Scientist: The target is a Reelin domain-containing protein from Sistotremastrum: MFSKIFITFIAAVAVTAQGIESGTLTQYTTIPSSFTCGDASGDGPVIAVSPDMLEEFGCGHTVTVFFGTGASATSATATIGQLDTGITSLGNIKGPIILFTALGATGPGPISVTWEP

The starting antibody Fv, numbered sequentially along each chain, is: VH: QVQLQQSGPRLVRPSQTLSLTCAISGDSITTLLAGWSWIRQSPSRGLEWLGRTIWLGTFRNDYAVSVKSRITVNPDTSRNQFTLQLNSVTPEDTALYYCARTKKRRGSRGGAAFDYWGQGTLVTVSS VL: QSALTQPASVSGSPGQSITISCTGTSSDVGDRDYVNWYQQHPDKAPKVLLYEATKRASGVSSRFSGSKSGNTASLTISGLQAEDQADYHCSSALDRHTYVFGGGTKLTVL

Folding the sequences together gives this model.
Amino acid sequence: MFSKIFITFIAAVAVTAQGIESGTLTQYTTIPSSFTCGDASGDGPVIAVSPDMLEEFGCGHTVTVFFGTGASATSATATIGQLDTGITSLGNIKGPIILFTALGATGPGPISVTWEP
Amino acid sequence: QVQLQQSGPRLVRPSQTLSLTCAISGDSITTLLAGWSWIRQSPSRGLEWLGRTIWLGTFRNDYAVSVKSRITVNPDTSRNQFTLQLNSVTPEDTALYYCARTKKRRGSRGGAAFDYWGQGTLVTVSS
Amino acid sequence: QSALTQPASVSGSPGQSITISCTGTSSDVGDRDYVNWYQQHPDKAPKVLLYEATKRASGVSSRFSGSKSGNTASLTISGLQAEDQADYHCSSALDRHTYVFGGGTKLTVL
Repeated sequence: MFSKIFITFIAAVAVTAQGIESGTLTQYTTIPSSFTCGDASGDGPVIAVSPDMLEEFGCGHTVTVFFGTGASATSATATIGQLDTGITSLGNIKGPIILFTALGATGPGPISVTWEP
Repeated sequence: QVQLQQSGPRLVRPSQTLSLTCAISGDSITTLLAGWSWIRQSPSRGLEWLGRTIWLGTFRNDYAVSVKSRITVNPDTSRNQFTLQLNSVTPEDTALYYCARTKKRRGSRGGAAFDYWGQGTLVTVSS
Repeated sequence: QSALTQPASVSGSPGQSITISCTGTSSDVGDRDYVNWYQQHPDKAPKVLLYEATKRASGVSSRFSGSKSGNTASLTISGLQAEDQADYHCSSALDRHTYVFGGGTKLTVL
């Protein structure tokens, strides 16, 4: 039974579903002077992802990031716009302090998150 | 406009190395997320993806299992081209060889399509 | 190695609709939007028709449409025309890094 899983992960499988990712969100140590994806990074919080995730989703892809569980869970949107070759776990991301604030968290992490494309 | 221009020999003897070149114009081999592939086509096997190189901060190569022990795809940034080397060829390697690009569209999900193709090079492997 | 199954041939008359199937597994078709479709006329390189199973490439007629159900992607050509006579190929990525093609389908317009 997957009703609780809707809160944490599992999108509809049969048509266009992408997997839900789990990992850590860490704050950028140094704000990039320019993002890898440039103008495609959008206006909101820009996250860094692994090479595999950048190839999977591409530049400018909007995701929803979830923090916490149960009634206290929060979410915020972010855009894939940065490549980080040091990220080896597929679900790990880096983000700006504004993403932490939107999730009701404090930097610098790591904090446990799930995110869906 | 992106164009892929192929060159290389049309006849190769068994046990030798097949070498083909794909020159890129209208794009760069170091374009982020652009993949540069070799694909071949024969009546018995249809289209068969062989391998690629892709720029993701460094070049990363991926090869089909069926040829992985014999294939190398080499990027050449100074000439804006990439090559196929297929070692120890047999008559089973006779095919029409294409180079092709994949590039993920902005805002898209899923795998990229092969949107630009070279003109094709018919390579015959025989003694 | 081909991981995707297509019918070897299909035929139709002008004005009819035809559908070409591309069947794989959950990992290459069912769970992901990696299926692409190509049209290939004789002596020419393939040309992309659809990407991400359902999206038309630039300049492709709305007569070409795609769908996916379970482990099968489908290409539908409506209002069949003589110039639609060609080979049609599907492709998918196996694991984000490698690609496979279907065996190809020859469409004959009668």

All structures and outcomes here are computed predictions, not measurements.

The first trial is heavy-chain S108R. How does it fare?

Colleague: It is level with the starting design by the score. In CDR-H3, serine grazes target F57 and H61, and arginine only grazes E56 and F57, forming no salt bridge. The starting design remains the parent, the best design so far.

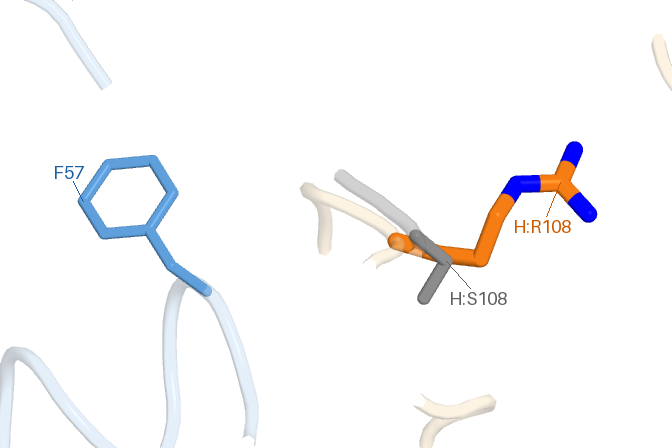
Heavy-chain S108R near target F57, with the old side chain gray, the new one orange and the target's residues blue. Each close-up shows one of several predicted models, with close polar atoms joined by dashes; the text goes by what most predictions agree on, which may be fewer bonds.

Scientist: What about heavy-chain L33G+G110R?

Colleague: That pair is inferior by the score, so the parent stays. In the parent, CDR-H1's L33 rests against target L54, E55 and G58, while CDR-H3's G110 skims target E56. The variant has no reliable pose. Losing leucine's packing is a plausible cause, but the substitutions aren't separated.

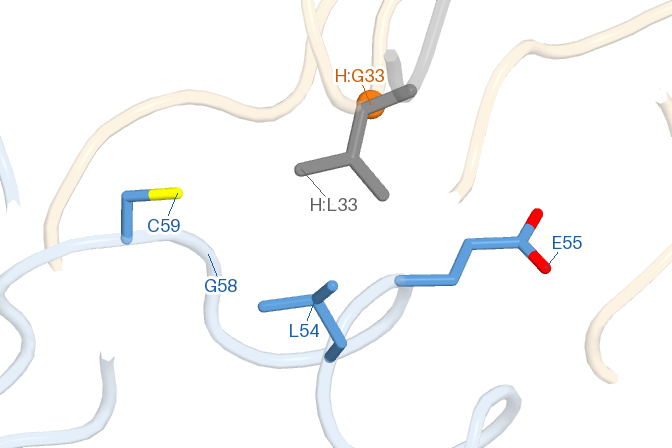
Heavy-chain L33G beside target L54, E55, G58 and C59.

Scientist: And heavy-chain G57L?

Colleague: It is superior by the score and becomes the parent. This CDR-H2 glycine hardly reaches target L83, whereas leucine lies against both T36 and L83. The gain might come from added contact, or simply from replacing a flexible glycine in the loop.

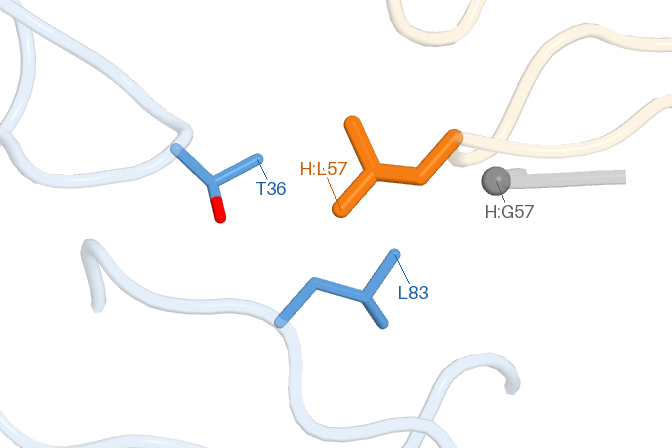
Heavy-chain G57L with target T36 and L83.

Scientist: How does light-chain R32Y+H97R compare?

Colleague: The score is essentially unchanged, and neither is kept. In CDR-L1, position 32 goes from brushing target A17 to resting on Q18. In CDR-L3, position 97 trades a hydrogen bond with target D52 for a salt bridge. Both look useful, but their effects may be small or may cancel.

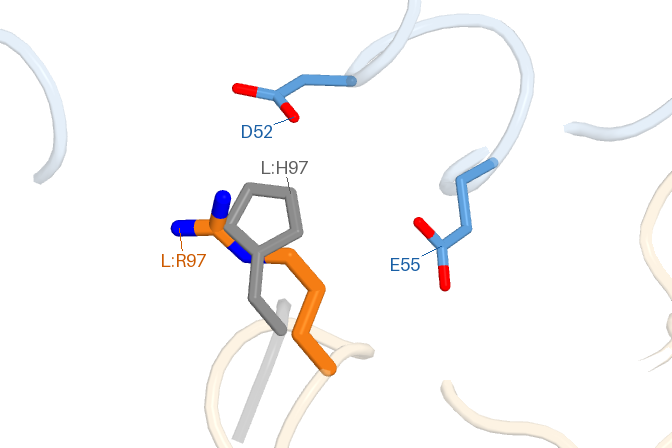
Light-chain H97R with target D52 and E55.

Scientist: Next is heavy-chain R109M with light-chain D31Y+H97R.

Colleague: This combination is superior by the score, and all three carry forward. In the parent, heavy-chain R109 has a salt bridge to target E56 and a hydrogen bond to the Q18 backbone. Methionine gives those up, keeps contact with target F57 and adds H61.

Light-chain position 31 goes from grazing target A17 to pressing a tyrosine against E56 and hydrogen-bonding to it. Light-chain R97 again forms a salt bridge with target D52, and the unchanged light-chain R32 picks up target E56 and F57. One possible cost is that heavy-chain D62 now lies near target E55, a like charge. Removing an aspartate near this acidic helix may help, but no single substitution can take the credit.

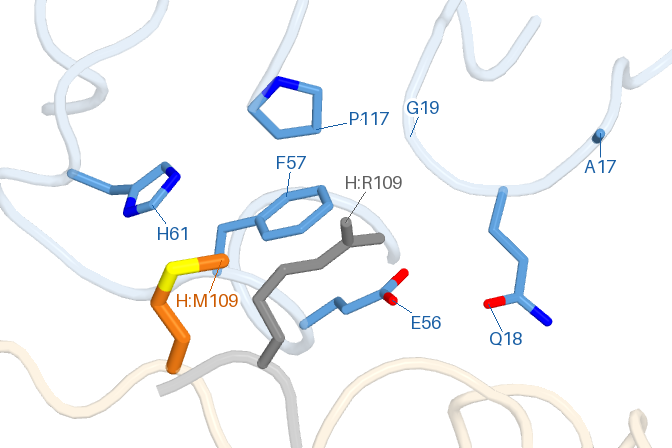
Heavy-chain R109M among target residues including Q18, E56, F57 and H61.

Scientist: What happens with heavy-chain S108G+G110R?

Colleague: By the score it is superior, making it the new parent. Heavy-chain S108 has only a glancing contact with target F57, while glycine makes a backbone-to-backbone hydrogen bond with it. Position 110, previously without a stable contact, now lies along target E56 and forms a salt bridge.

Heavy-chain M109 also gains a backbone hydrogen bond with target E55 while leaving H61, and heavy-chain K104 loses its bond to the target E56 backbone. This suggests that CDR-H3 resettles, perhaps through glycine's flexibility, arginine's charge or both.

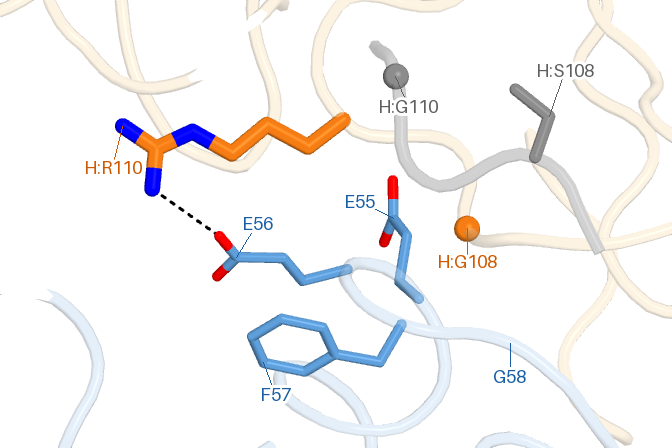
Heavy-chain S108G+G110R with target E55, E56, F57 and G58, the old binder overlaid on the new pose.

Scientist: Then heavy-chain G107I with light-chain R97K?

Colleague: Far inferior by the score, so both are dropped. Heavy-chain position 107 goes from skimming target F57 and G58 to a backbone hydrogen bond with G58. Light-chain K97 keeps the salt bridge to target D52. These contacts don't explain the decline.

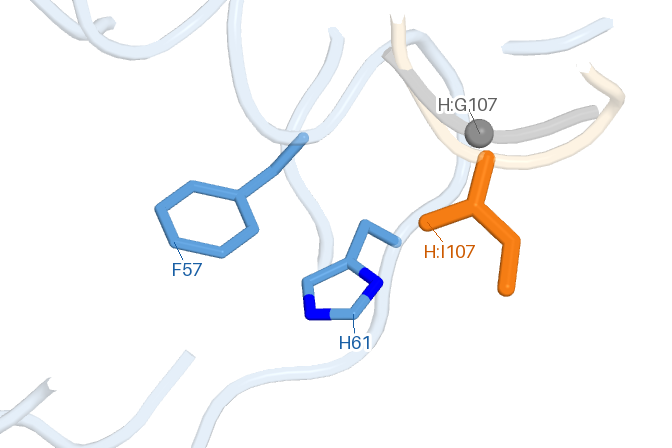
Heavy-chain G107I near target F57 and H61.

Scientist: What does light-chain R32Y do alone?

Colleague: It is inferior to the parent by the score and isn't kept. Arginine now sits against target F57, whereas tyrosine only brushes Q18 and G19. Heavy-chain R60 also loses its salt bridge to target E55. When this substitution appeared earlier, light-chain R32 was scarcely engaged, so there may have been less to lose.

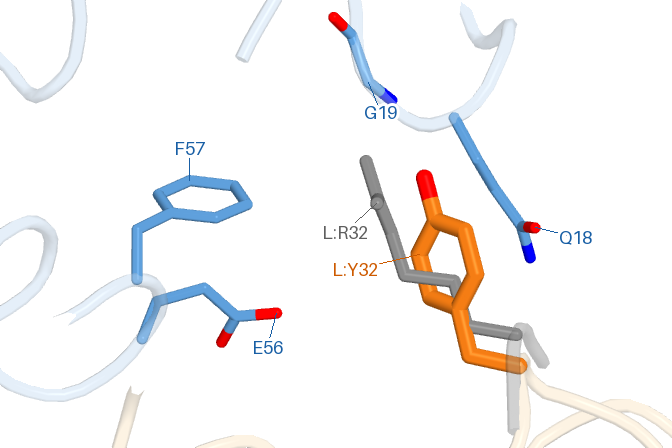
Light-chain R32Y with target Q18, G19, E56 and F57.

Scientist: And heavy-chain L33P?

Colleague: The score marks it as far inferior, and leucine stays. Its packing against target L54 and E55 disappears in the variant, and proline finds no lasting contact. Proline also constrains the backbone, which could distort CDR-H1. New contacts from heavy-chain M109 and R110 to target E55 apparently don't compensate.

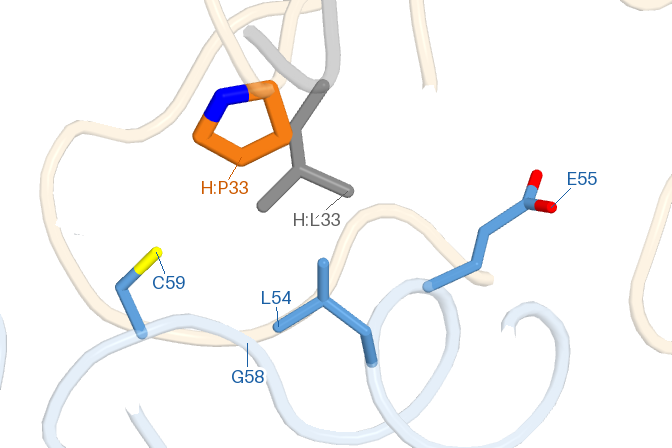
Heavy-chain L33P beside target L54, E55, G58 and C59.

Scientist: How about heavy-chain I54H?

Colleague: It roughly ties by the score, leaving the parent in place. Isoleucine leans on target E55, and histidine hydrogen-bonds to it instead. Heavy-chain L56 gains packing on target E55 and L83, but two salt bridges go: heavy-chain R52 to target E55, and heavy-chain R60 to target D52. The gains and losses may balance.

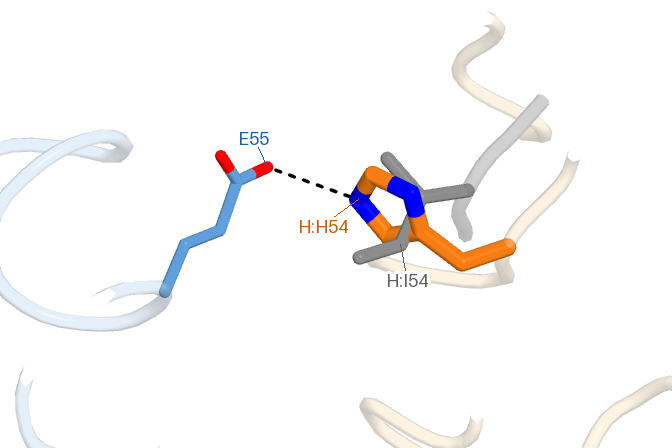
Heavy-chain I54H next to target E55.

Scientist: Where does light-chain R32F land?

Colleague: It is inferior by the score and is set aside. Arginine's contact with target F57 is lost, and phenylalanine scarcely reaches T16. Heavy-chain M109 gains packing on target E55 while heavy-chain I54 loses it. Neither tyrosine nor phenylalanine takes over arginine's role, so its flexible reach or positive charge may matter here.

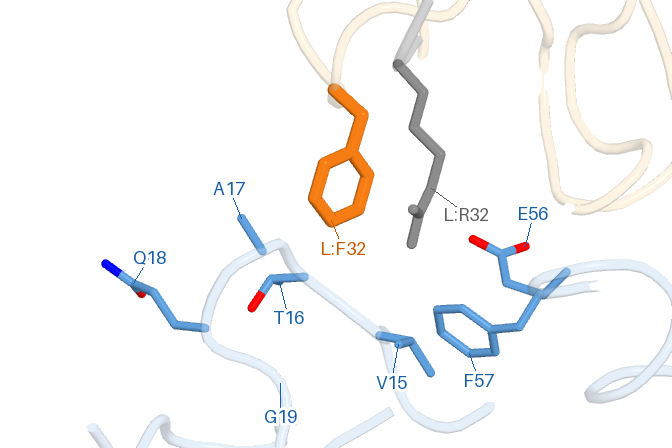
Light-chain R32F among target residues including T16, Q18, E56 and F57.

Scientist: What comes of heavy-chain L57S?

Colleague: It is comparable by the score, so the parent keeps leucine. Serine gives up the packing on target T36 and L83 and only grazes L83 and T85. That suggests the earlier gain here owes more to replacing glycine than to hydrophobic contact.

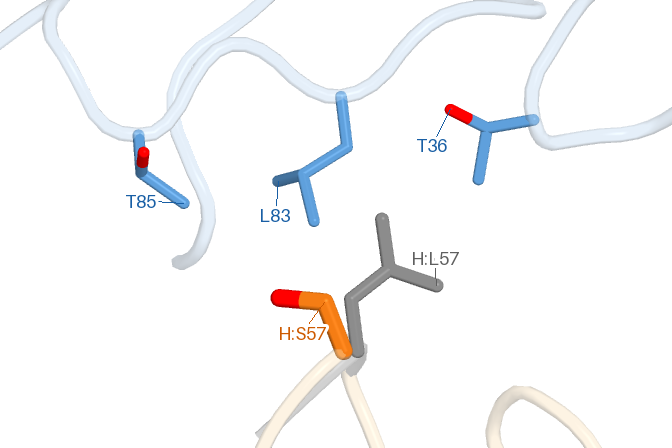
Heavy-chain L57S with target T36, L83 and T85.

Scientist: What about heavy-chain R60N with light-chain R97Y?

Colleague: That design is far inferior by the score and is discarded. Heavy-chain R60 forms salt bridges with target D52 and E55, while asparagine makes no stable contact. Light-chain Y97 hydrogen-bonds to target D52 and lies against D52 and E55, but arginine's salt bridge is gone. Light-chain Y34 also loses its hydrogen bond to target E56. Removing two positive charges facing an acidic helix is the likely cause, though their shares are unknown.

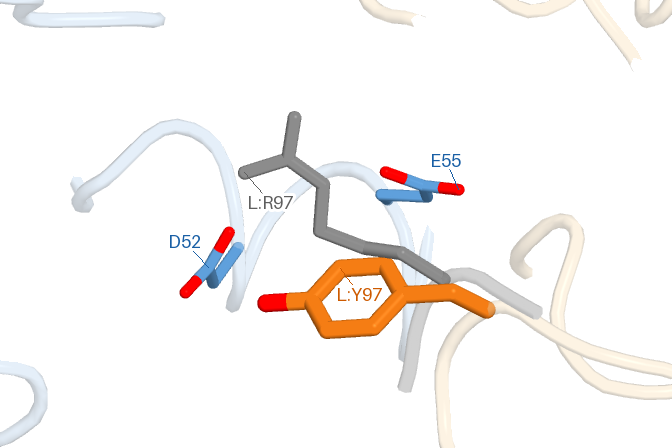
Light-chain R97Y with target D52 and E55.

Scientist: And heavy-chain L33K?

Colleague: By the score, it is far inferior, so the parent stands. Leucine nestles against target L54 and E55, while the lysine variant cannot be placed with confidence. Despite the nearby glutamate, this spot seems to need nonpolar bulk more than positive charge.

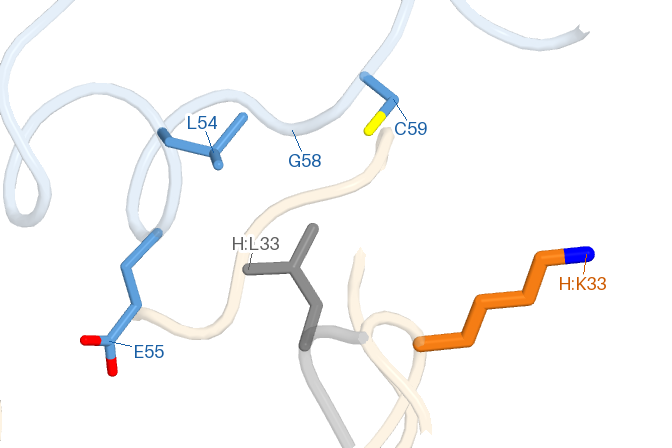
Heavy-chain L33K overlaid on the earlier design's pose, with target L54, E55, G58 and C59.

Scientist: How does heavy-chain L33G+M109R do?

Colleague: It too is far inferior by the score, and neither is kept. In the parent, heavy-chain L33 contacts target L54 and E55, and heavy-chain M109 hydrogen-bonds to the target E55 backbone. The variant's pose is too uncertain to compare. The return to arginine may contribute, but every trial replacing heavy-chain L33 has lost ground, which points toward the missing leucine.

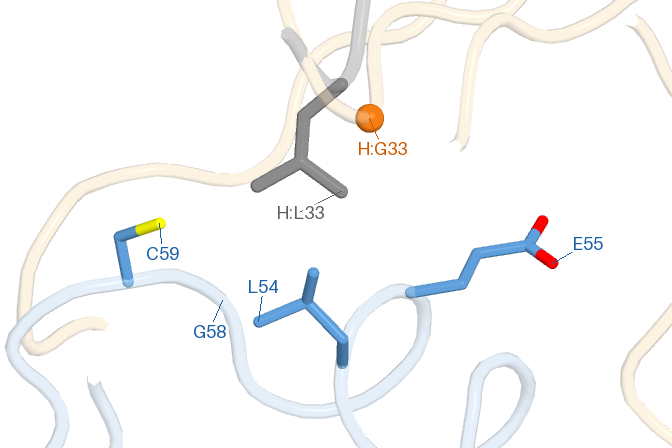
Heavy-chain L33G with target L54, E55, G58 and C59.

Scientist: What about heavy-chain R52K?

Colleague: It is superior by the score and is carried forward. Both side chains form a salt bridge with target E55. Heavy-chain R60 gains packing on target P51, while heavy-chain L33 loses its contact with E55. The smaller lysine may let its neighbors settle differently, but the contacts give no clear explanation.

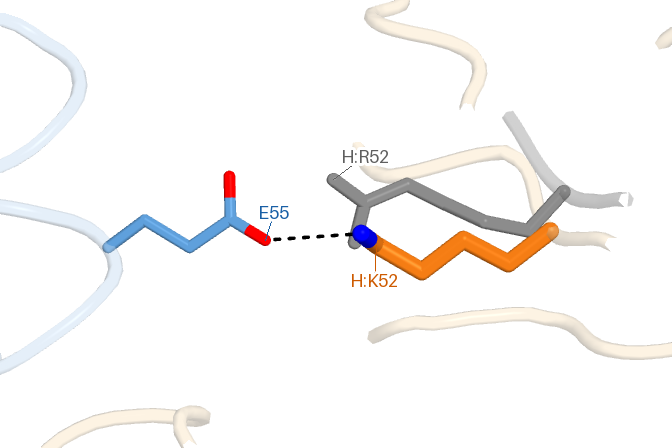
Heavy-chain R52K next to target E55.

Scientist: Which design is best overall?

Colleague: That last one, with heavy-chain R52K+G57L+S108G+R109M+G110R and light-chain D31Y+H97R. It is far superior to the start by the score, and its interface is predicted with confidence. Its sequence is: VH: QVQLQQSGPRLVRPSQTLSLTCAISGDSITTLLAGWSWIRQSPSRGLEWLGKTIWLLTFRNDYAVSVKSRITVNPDTSRNQFTLQLNSVTPEDTALYYCARTKKRRGGMRGAAFDYWGQGTLVTVSS VL: QSALTQPASVSGSPGQSITISCTGTSSDVGYRDYVNWYQQHPDKAPKVLLYEATKRASGVSSRFSGSKSGNTASLTISGLQAEDQADYHCSSALDRRTYVFGGGTKLTVL

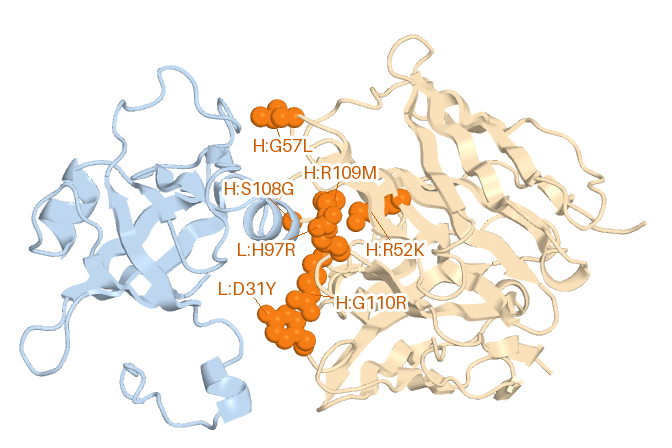
The final complex, with the target pale blue, the binder pale orange and side chains that differ from the start as orange spheres.

Scientist: So what does this target want from a binder?

Colleague: The predictions favor positive side chains around its acidic helix: heavy-chain K52 and R60 at target E55, heavy-chain R60 and light-chain R97 at target D52, and heavy-chain R110 and light-chain R96 at target E56, where light-chain Y34 adds a hydrogen bond.

They also favor nonpolar packing beside those charges, especially heavy-chain L33 against target L54 and G58. Heavy-chain G108 and M109 make backbone hydrogen bonds to target F57 and E55, and light-chain R32 rests on F57. Other positions are more tolerant: heavy-chain 54 accepts isoleucine or histidine, and 57 accepts leucine or serine.

The predictions argue against replacing heavy-chain L33 with glycine, proline or lysine, putting an aromatic ring at light-chain 32 once arginine is engaged there, removing the heavy-chain R60 and light-chain R97 charges together, or combining heavy-chain G107I with light-chain R97K. Added positive charge appears useful where it can reach an acidic partner without displacing needed packing.